Biochemist: What is the starting design, and how does it sit?

Structural biologist: It is an antibody Fv against the stress response translation initiation inhibitor YciH from Gammaproteobacteria. Every structure and binding effect here is inferred by computation rather than observed.

Biochemist: The target reads: MVRLHRETKGRGGKAVTLIRGLPLQGDELKSLAKALKQKCGVGGAVKDDAVEIQGDQRELLKAELEKRGFTVKIAGG

The starting Fv reads: VH: EVQLVQSGAEVKKPGASVKVSCKASGYTFTKSYIYWVRQAPGQGLEWIGEIYPSKGVTNFNEKFKSRATLTVDTSTSTAYLELSSLRSEDTAVYYCARASRFAYWGQGTLVTVSS VL: DIQMTQSPSSLSASVGDRVTITCKASQNVGIFLAWFQQKPGKAPKGLIYSTSKLQSGVPSRFSGSGSGTDFTLTISSLQPEDFATYYCQQLSVNPYTFGQGTKVEIK

Structural biologist: Numbering is sequential along each chain; H: and L: mark the heavy and light chains, and unprefixed residues are the target's. H:Y33 and H:Y52 lie against the helix carrying L60 and A63, while H:E50 forms salt bridges with K39 and K67. L:I31 and L:F32 meet a hydrophobic patch around F70.

Biochemist: What does H:Y35I/H:Y52L/L:L91F/L:S92T do?

Structural biologist: Predicted binding is essentially unchanged, so the start remains our working design. In CDR-H2, H:L52 still covers L60 and A63 but loses tyrosine's hydrogen bond to the E59 backbone. In CDR-L3, the backbone bond to R68 passes from L:S92 to L:F91, perhaps an even trade. H:I35, like its predecessor, makes no lasting contact.

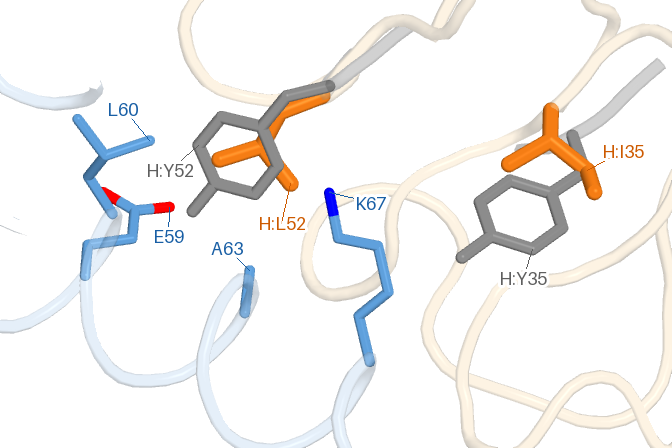
H:Y52L and H:Y35I near E59, L60, A63 and K67, with old side chains gray, new ones orange and target residues blue. Dashes in these pictures mark polar contacts in a single prediction; the text counts only contacts that most of the models share.

Biochemist: And H:Y52T/H:A99Q?

Structural biologist: That is expected to be a much weaker binder, with no reliable placement on the target. Threonine may be too short to cover L60 and A63, and glutamine may crowd K67, which H:A99 touches from CDR-H3.

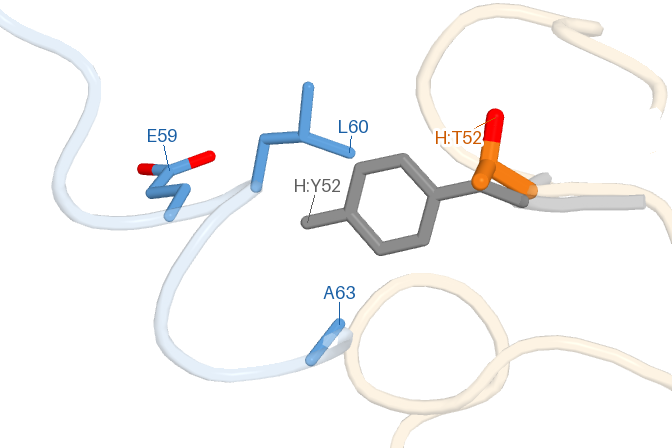
H:Y52T laid onto the earlier design's pose, beside E59, L60 and A63.

Biochemist: How does H:K31L/L:S50N fare?

Structural biologist: The predicted effect is neutral, and neither is kept. H:L31 gains contact with E59, where lysine only grazed the helix. In CDR-L2, L:N50 retains serine's hydrogen bond to the R68 backbone but drops the one to G69, so a modest polar replacement seems tolerable.

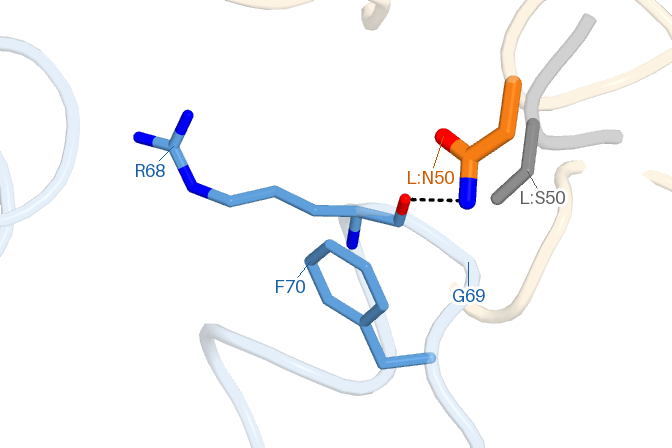
L:S50N beside R68, G69 and F70.

Biochemist: What about H:Y52H/H:R101Q/L:F32Y/L:Y49F?

Structural biologist: It is predicted to bind more weakly. H:H52 holds L60 but loses A63 and E59. H:Q101 gives up arginine's contacts with E66, G69 and T71, and L:Y32 loses the target's L32, while the framework's L:F49 still meets G69. The interface thins in several places, so no single mutation takes the blame.

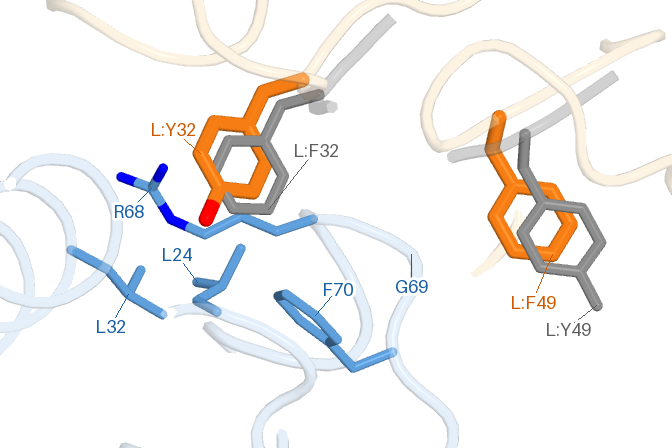
L:F32Y and L:Y49F with L24, L32, R68, G69 and F70.

Biochemist: What happens with H:R101E/L:S50H?

Structural biologist: The predicted effect is strongly negative, and no convincing complex emerges. Glutamate could repel E66, while histidine may not fit where serine bonds to the R68 and G69 backbone.

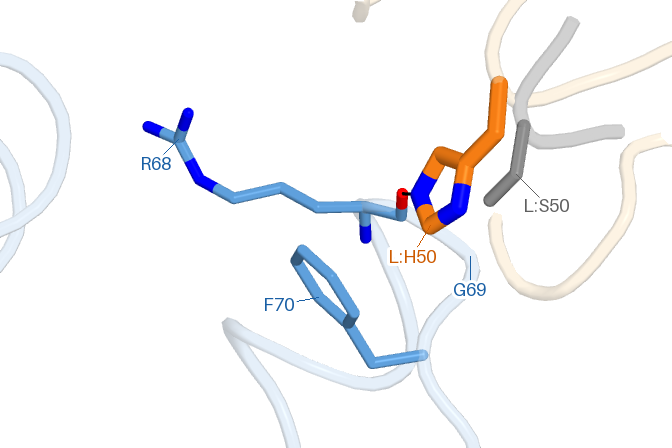
L:S50H beside R68, G69 and F70.

Biochemist: And H:Y52F/H:S100G?

Structural biologist: This is expected to be a stronger binder and becomes the working design. H:F52 gives up the hydrogen bond but rests against E59 as well as L60 and A63, suggesting the ring matters more than the hydroxyl. H:G100 only brushes the target, though it may let CDR-H3 adjust, since H:F102 now reaches E66. Either mutation could be responsible.

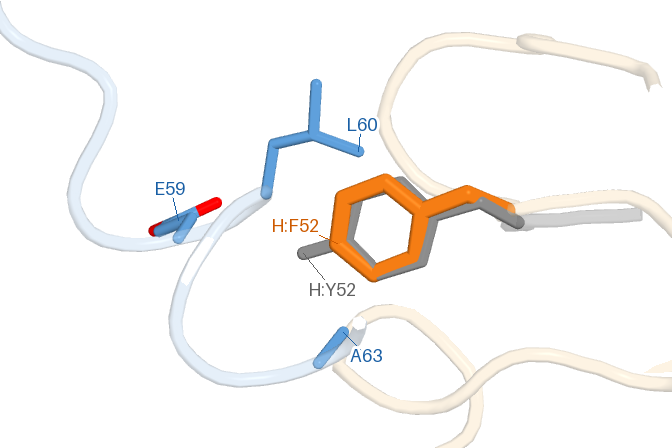
H:Y52F with E59, L60 and A63.

Biochemist: What does H:S54R/L:F32E/L:S50Y/L:L91Q do?

Structural biologist: It is predicted to bind far more weakly, with no trustworthy pose. L:E32 would put a charge where a ring lay against R68 and F70, and L:Y50 adds bulk beside the target's backbone. Those are plausible suspects, since H:S54 and L:L91 were only marginal contacts.

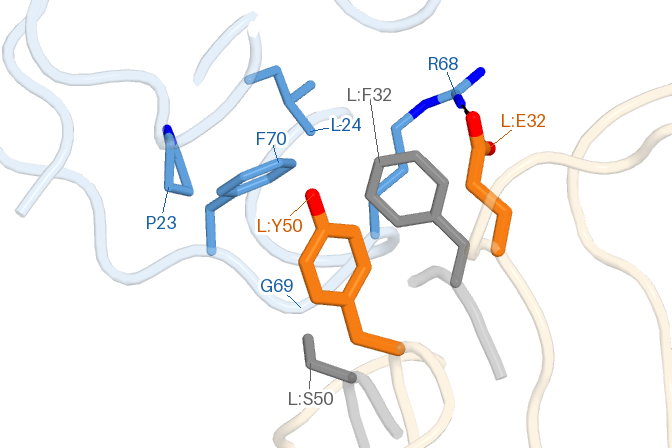
L:S50Y and L:F32E with P23, L24, R68, G69 and F70.

Biochemist: How about H:K31Y/H:Y33K/H:S54K/H:A99Y?

Structural biologist: The predicted effect is heavily negative, and the Fv finds no dependable position. In CDR-H1, H:Y33 spans L60, A63, E64 and K67; lysine would bring positive charge near K67, and H:Y99 could crowd the same spot. H:K31 and H:S54 had little contact to lose.

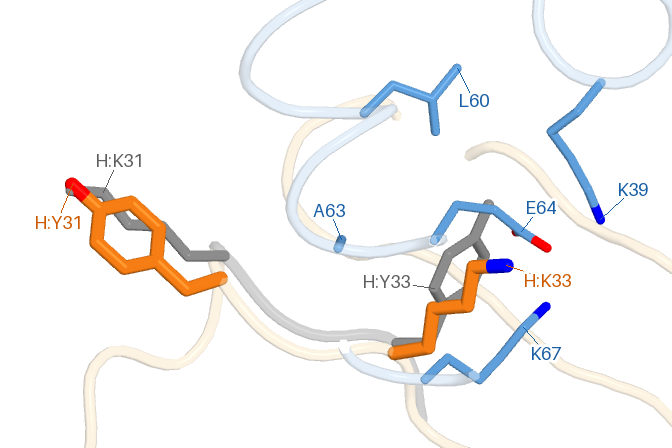
H:Y33K and H:K31Y laid onto the earlier design's pose, with K39, L60, A63, E64 and K67.

Biochemist: And H:Y33F/H:F52A/H:A99R/L:F32I?

Structural biologist: We expect a far weaker binder, whose placement is uncertain. H:A52 and L:I32 remove rings from both hydrophobic patches, H:R99 could repel K67, and H:F33 cannot hydrogen-bond to E64. Their separate effects are unknown.

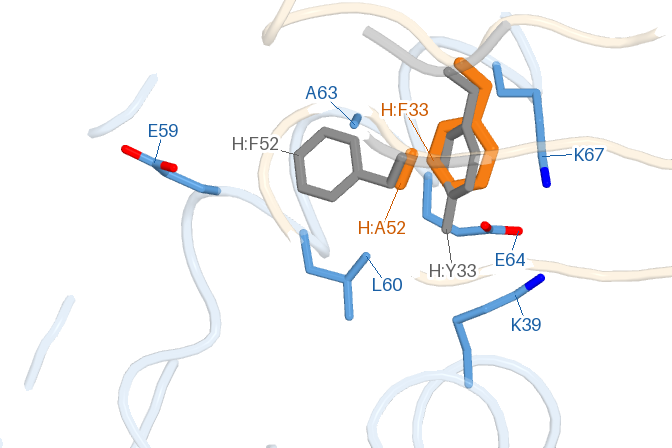
H:Y33F and H:F52A laid onto the earlier design's pose, with K39, E59, L60, A63, E64 and K67.

Biochemist: What comes of H:V57K/L:S92L?

Structural biologist: It is predicted to bind much more tightly, and both are carried forward. Valine in CDR-H2 made no lasting contact, whereas H:K57 lies along L60 and hydrogen-bonds to the K39 backbone. L:L92 keeps the backbone bond to R68 and adds contact with S31. Elsewhere H:K55 pairs with E59 and L:N94 bonds to K39, although H:R101 loosens. Longer side chains seem to reach unused surface, but the credit cannot be divided.

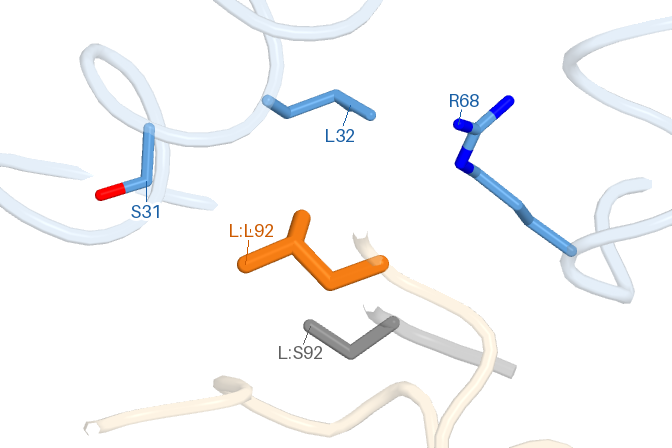
L:S92L with S31, L32 and R68.

Biochemist: What about L:G30R/L:F32I, both in CDR-L1?

Structural biologist: The predicted effect is sharply negative. L:R30 reaches E28, but L:I32 retains only R68, whereas phenylalanine also covered L24, L32 and F70. The branched side chain probably cannot span that patch, though replacing glycine might also disturb the loop.

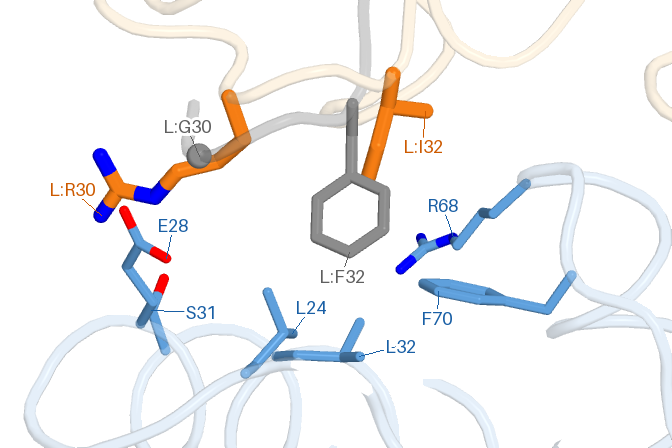
L:F32I and L:G30R with L24, E28, S31, L32, R68 and F70.

Biochemist: And H:E50D/L:N28R/L:S50A/L:Y96L?

Structural biologist: It is expected to be a much weaker binder. H:D50 keeps its salt bridges and L:R28 adds one with E28. However, L:A50 loses the bond to the R68 backbone, and L:L96 in CDR-L3 forfeits tyrosine's hydrogen bonds to K39, K67 and R68. Leaving those polar groups with fewer partners probably outweighs a peripheral charge pair.

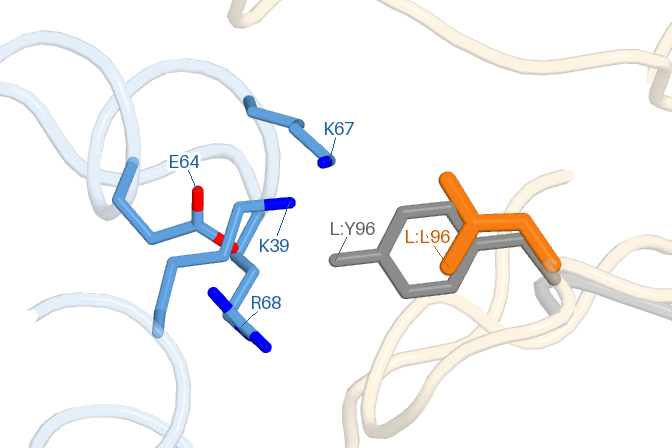
L:Y96L with K39, E64, K67 and R68.

Biochemist: How does H:K55R/H:N59A fare?

Structural biologist: That variant is predicted to bind more weakly. H:R55 turns to Q57 and L60, abandoning the E59 salt bridge. H:A59 scarcely reaches K39, where asparagine rested, and L:Y96 also loses its bond to that lysine. Either loosened site could explain it.

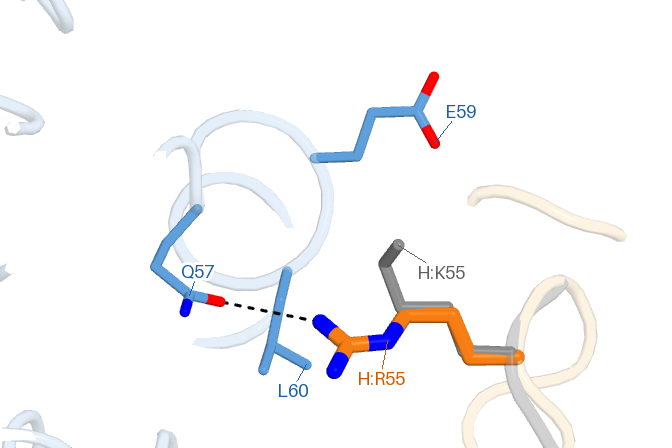
H:K55R with Q57, E59 and L60.

Biochemist: What does L:S50T/L:L92Y do?

Structural biologist: Its predicted effect is strongly negative. Both positions keep their bonds to R68, and L:Y92 even adds one to S31, so the direct contacts do not explain the drop. Extra bulk may shift the fit, since L:I31 and L:F32 lose L24, and H:G100 loses a backbone bond to K67.

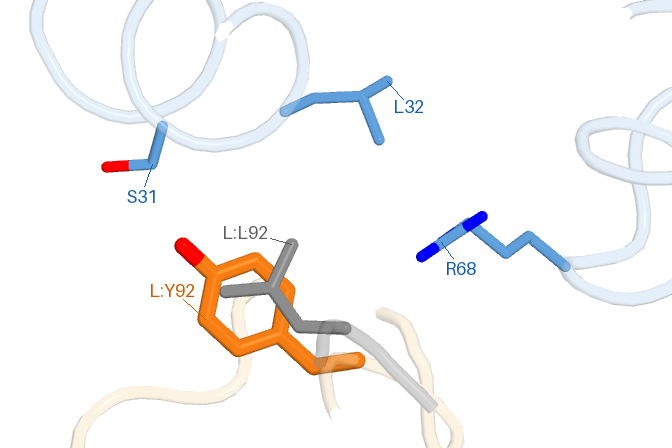
L:L92Y with S31, L32 and R68.

Biochemist: And H:Y33L/L:I31F/L:F32Y/L:Y96D?

Structural biologist: It is predicted to bind more tightly and becomes the working design. L:D96 replaces tyrosine's hydrogen bonds with salt bridges to K39 and K67, a plausible driver given those neighboring positive charges. H:L33 loses L60 and the E64 hydrogen bond but still lies against A63, E64 and K67. L:F31 moves from L24 to F70, while L:Y32 keeps R68 and F70 but releases L24 and L32. L:F32Y also appeared in a variant predicted to be weaker, so it may simply be tolerated.

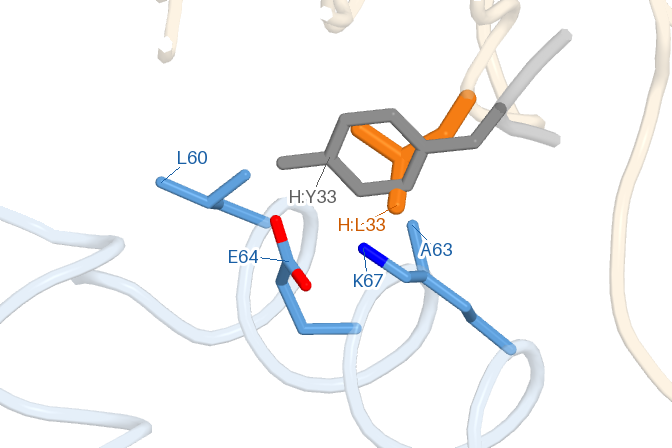
H:Y33L with L60, A63, E64 and K67.

Biochemist: What about H:S54K/H:R101I?

Structural biologist: Predicted binding hardly moves, and neither is kept. H:K54 makes a salt bridge with E59 where serine had no lasting contact, perhaps too exposed to add much. H:I101 only skims the target, as arginine does by this round.

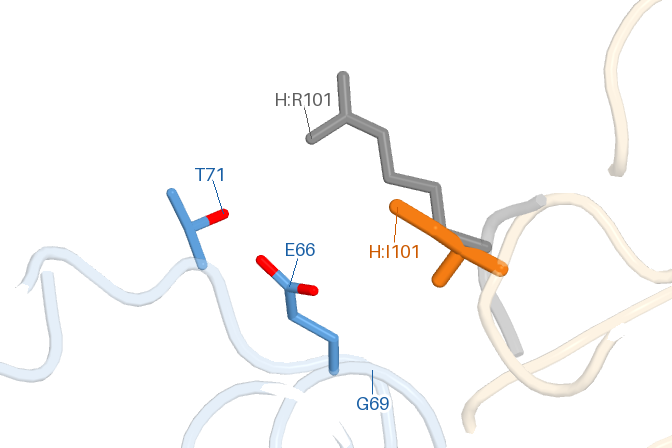
H:R101I with E66, G69 and T71.

Biochemist: Which design is best overall?

Structural biologist: The one carrying H:Y33L/H:Y52F/H:V57K/H:S100G/L:I31F/L:F32Y/L:S92L/L:Y96D. It has a confidently modelled interface and is expected to be a much stronger binder than the start.

Its sequence is: VH: EVQLVQSGAEVKKPGASVKVSCKASGYTFTKSLIYWVRQAPGQGLEWIGEIFPSKGKTNFNEKFKSRATLTVDTSTSTAYLELSSLRSEDTAVYYCARAGRFAYWGQGTLVTVSS VL: DIQMTQSPSSLSASVGDRVTITCKASQNVGFYLAWFQQKPGKAPKGLIYSTSKLQSGVPSRFSGSGSGTDFTLTISSLQPEDFATYYCQQLLVNPDTFGQGTKVEIK

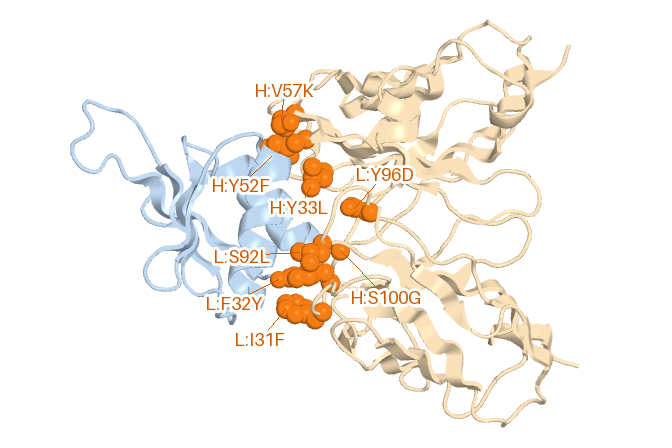
The whole final complex, target pale blue and binder pale orange, with side chains that differ from the start as orange spheres.

Biochemist: So what does this target want from a binder?

Structural biologist: The predictions favor acidic partners for K39 and K67, supplied by H:E50 and L:D96, with H:N59 and L:N94 adding hydrogen bonds at K39. They favor hydrophobic cover on the L60 and A63 helix from H:F52 and H:L33, extended by the long H:K57, and aromatic rings at L:F31 and L:Y32 against F70. Around R68, they favor the small polar L:S50 and backbone bonds from CDR-L3, with L:L92 reaching S31 and L32.

Because mutations came in groups, the warnings are inferences. The predictions argue against enlarging H:A99, putting small residues at H:F52, removing the ring at L:Y32, adding bulk at L:S50 or L:L92, or making L:D96 nonpolar. New salt bridges at the rim, to E28 or E59, bring no clear predicted gain and seem a poor exchange for these central contacts.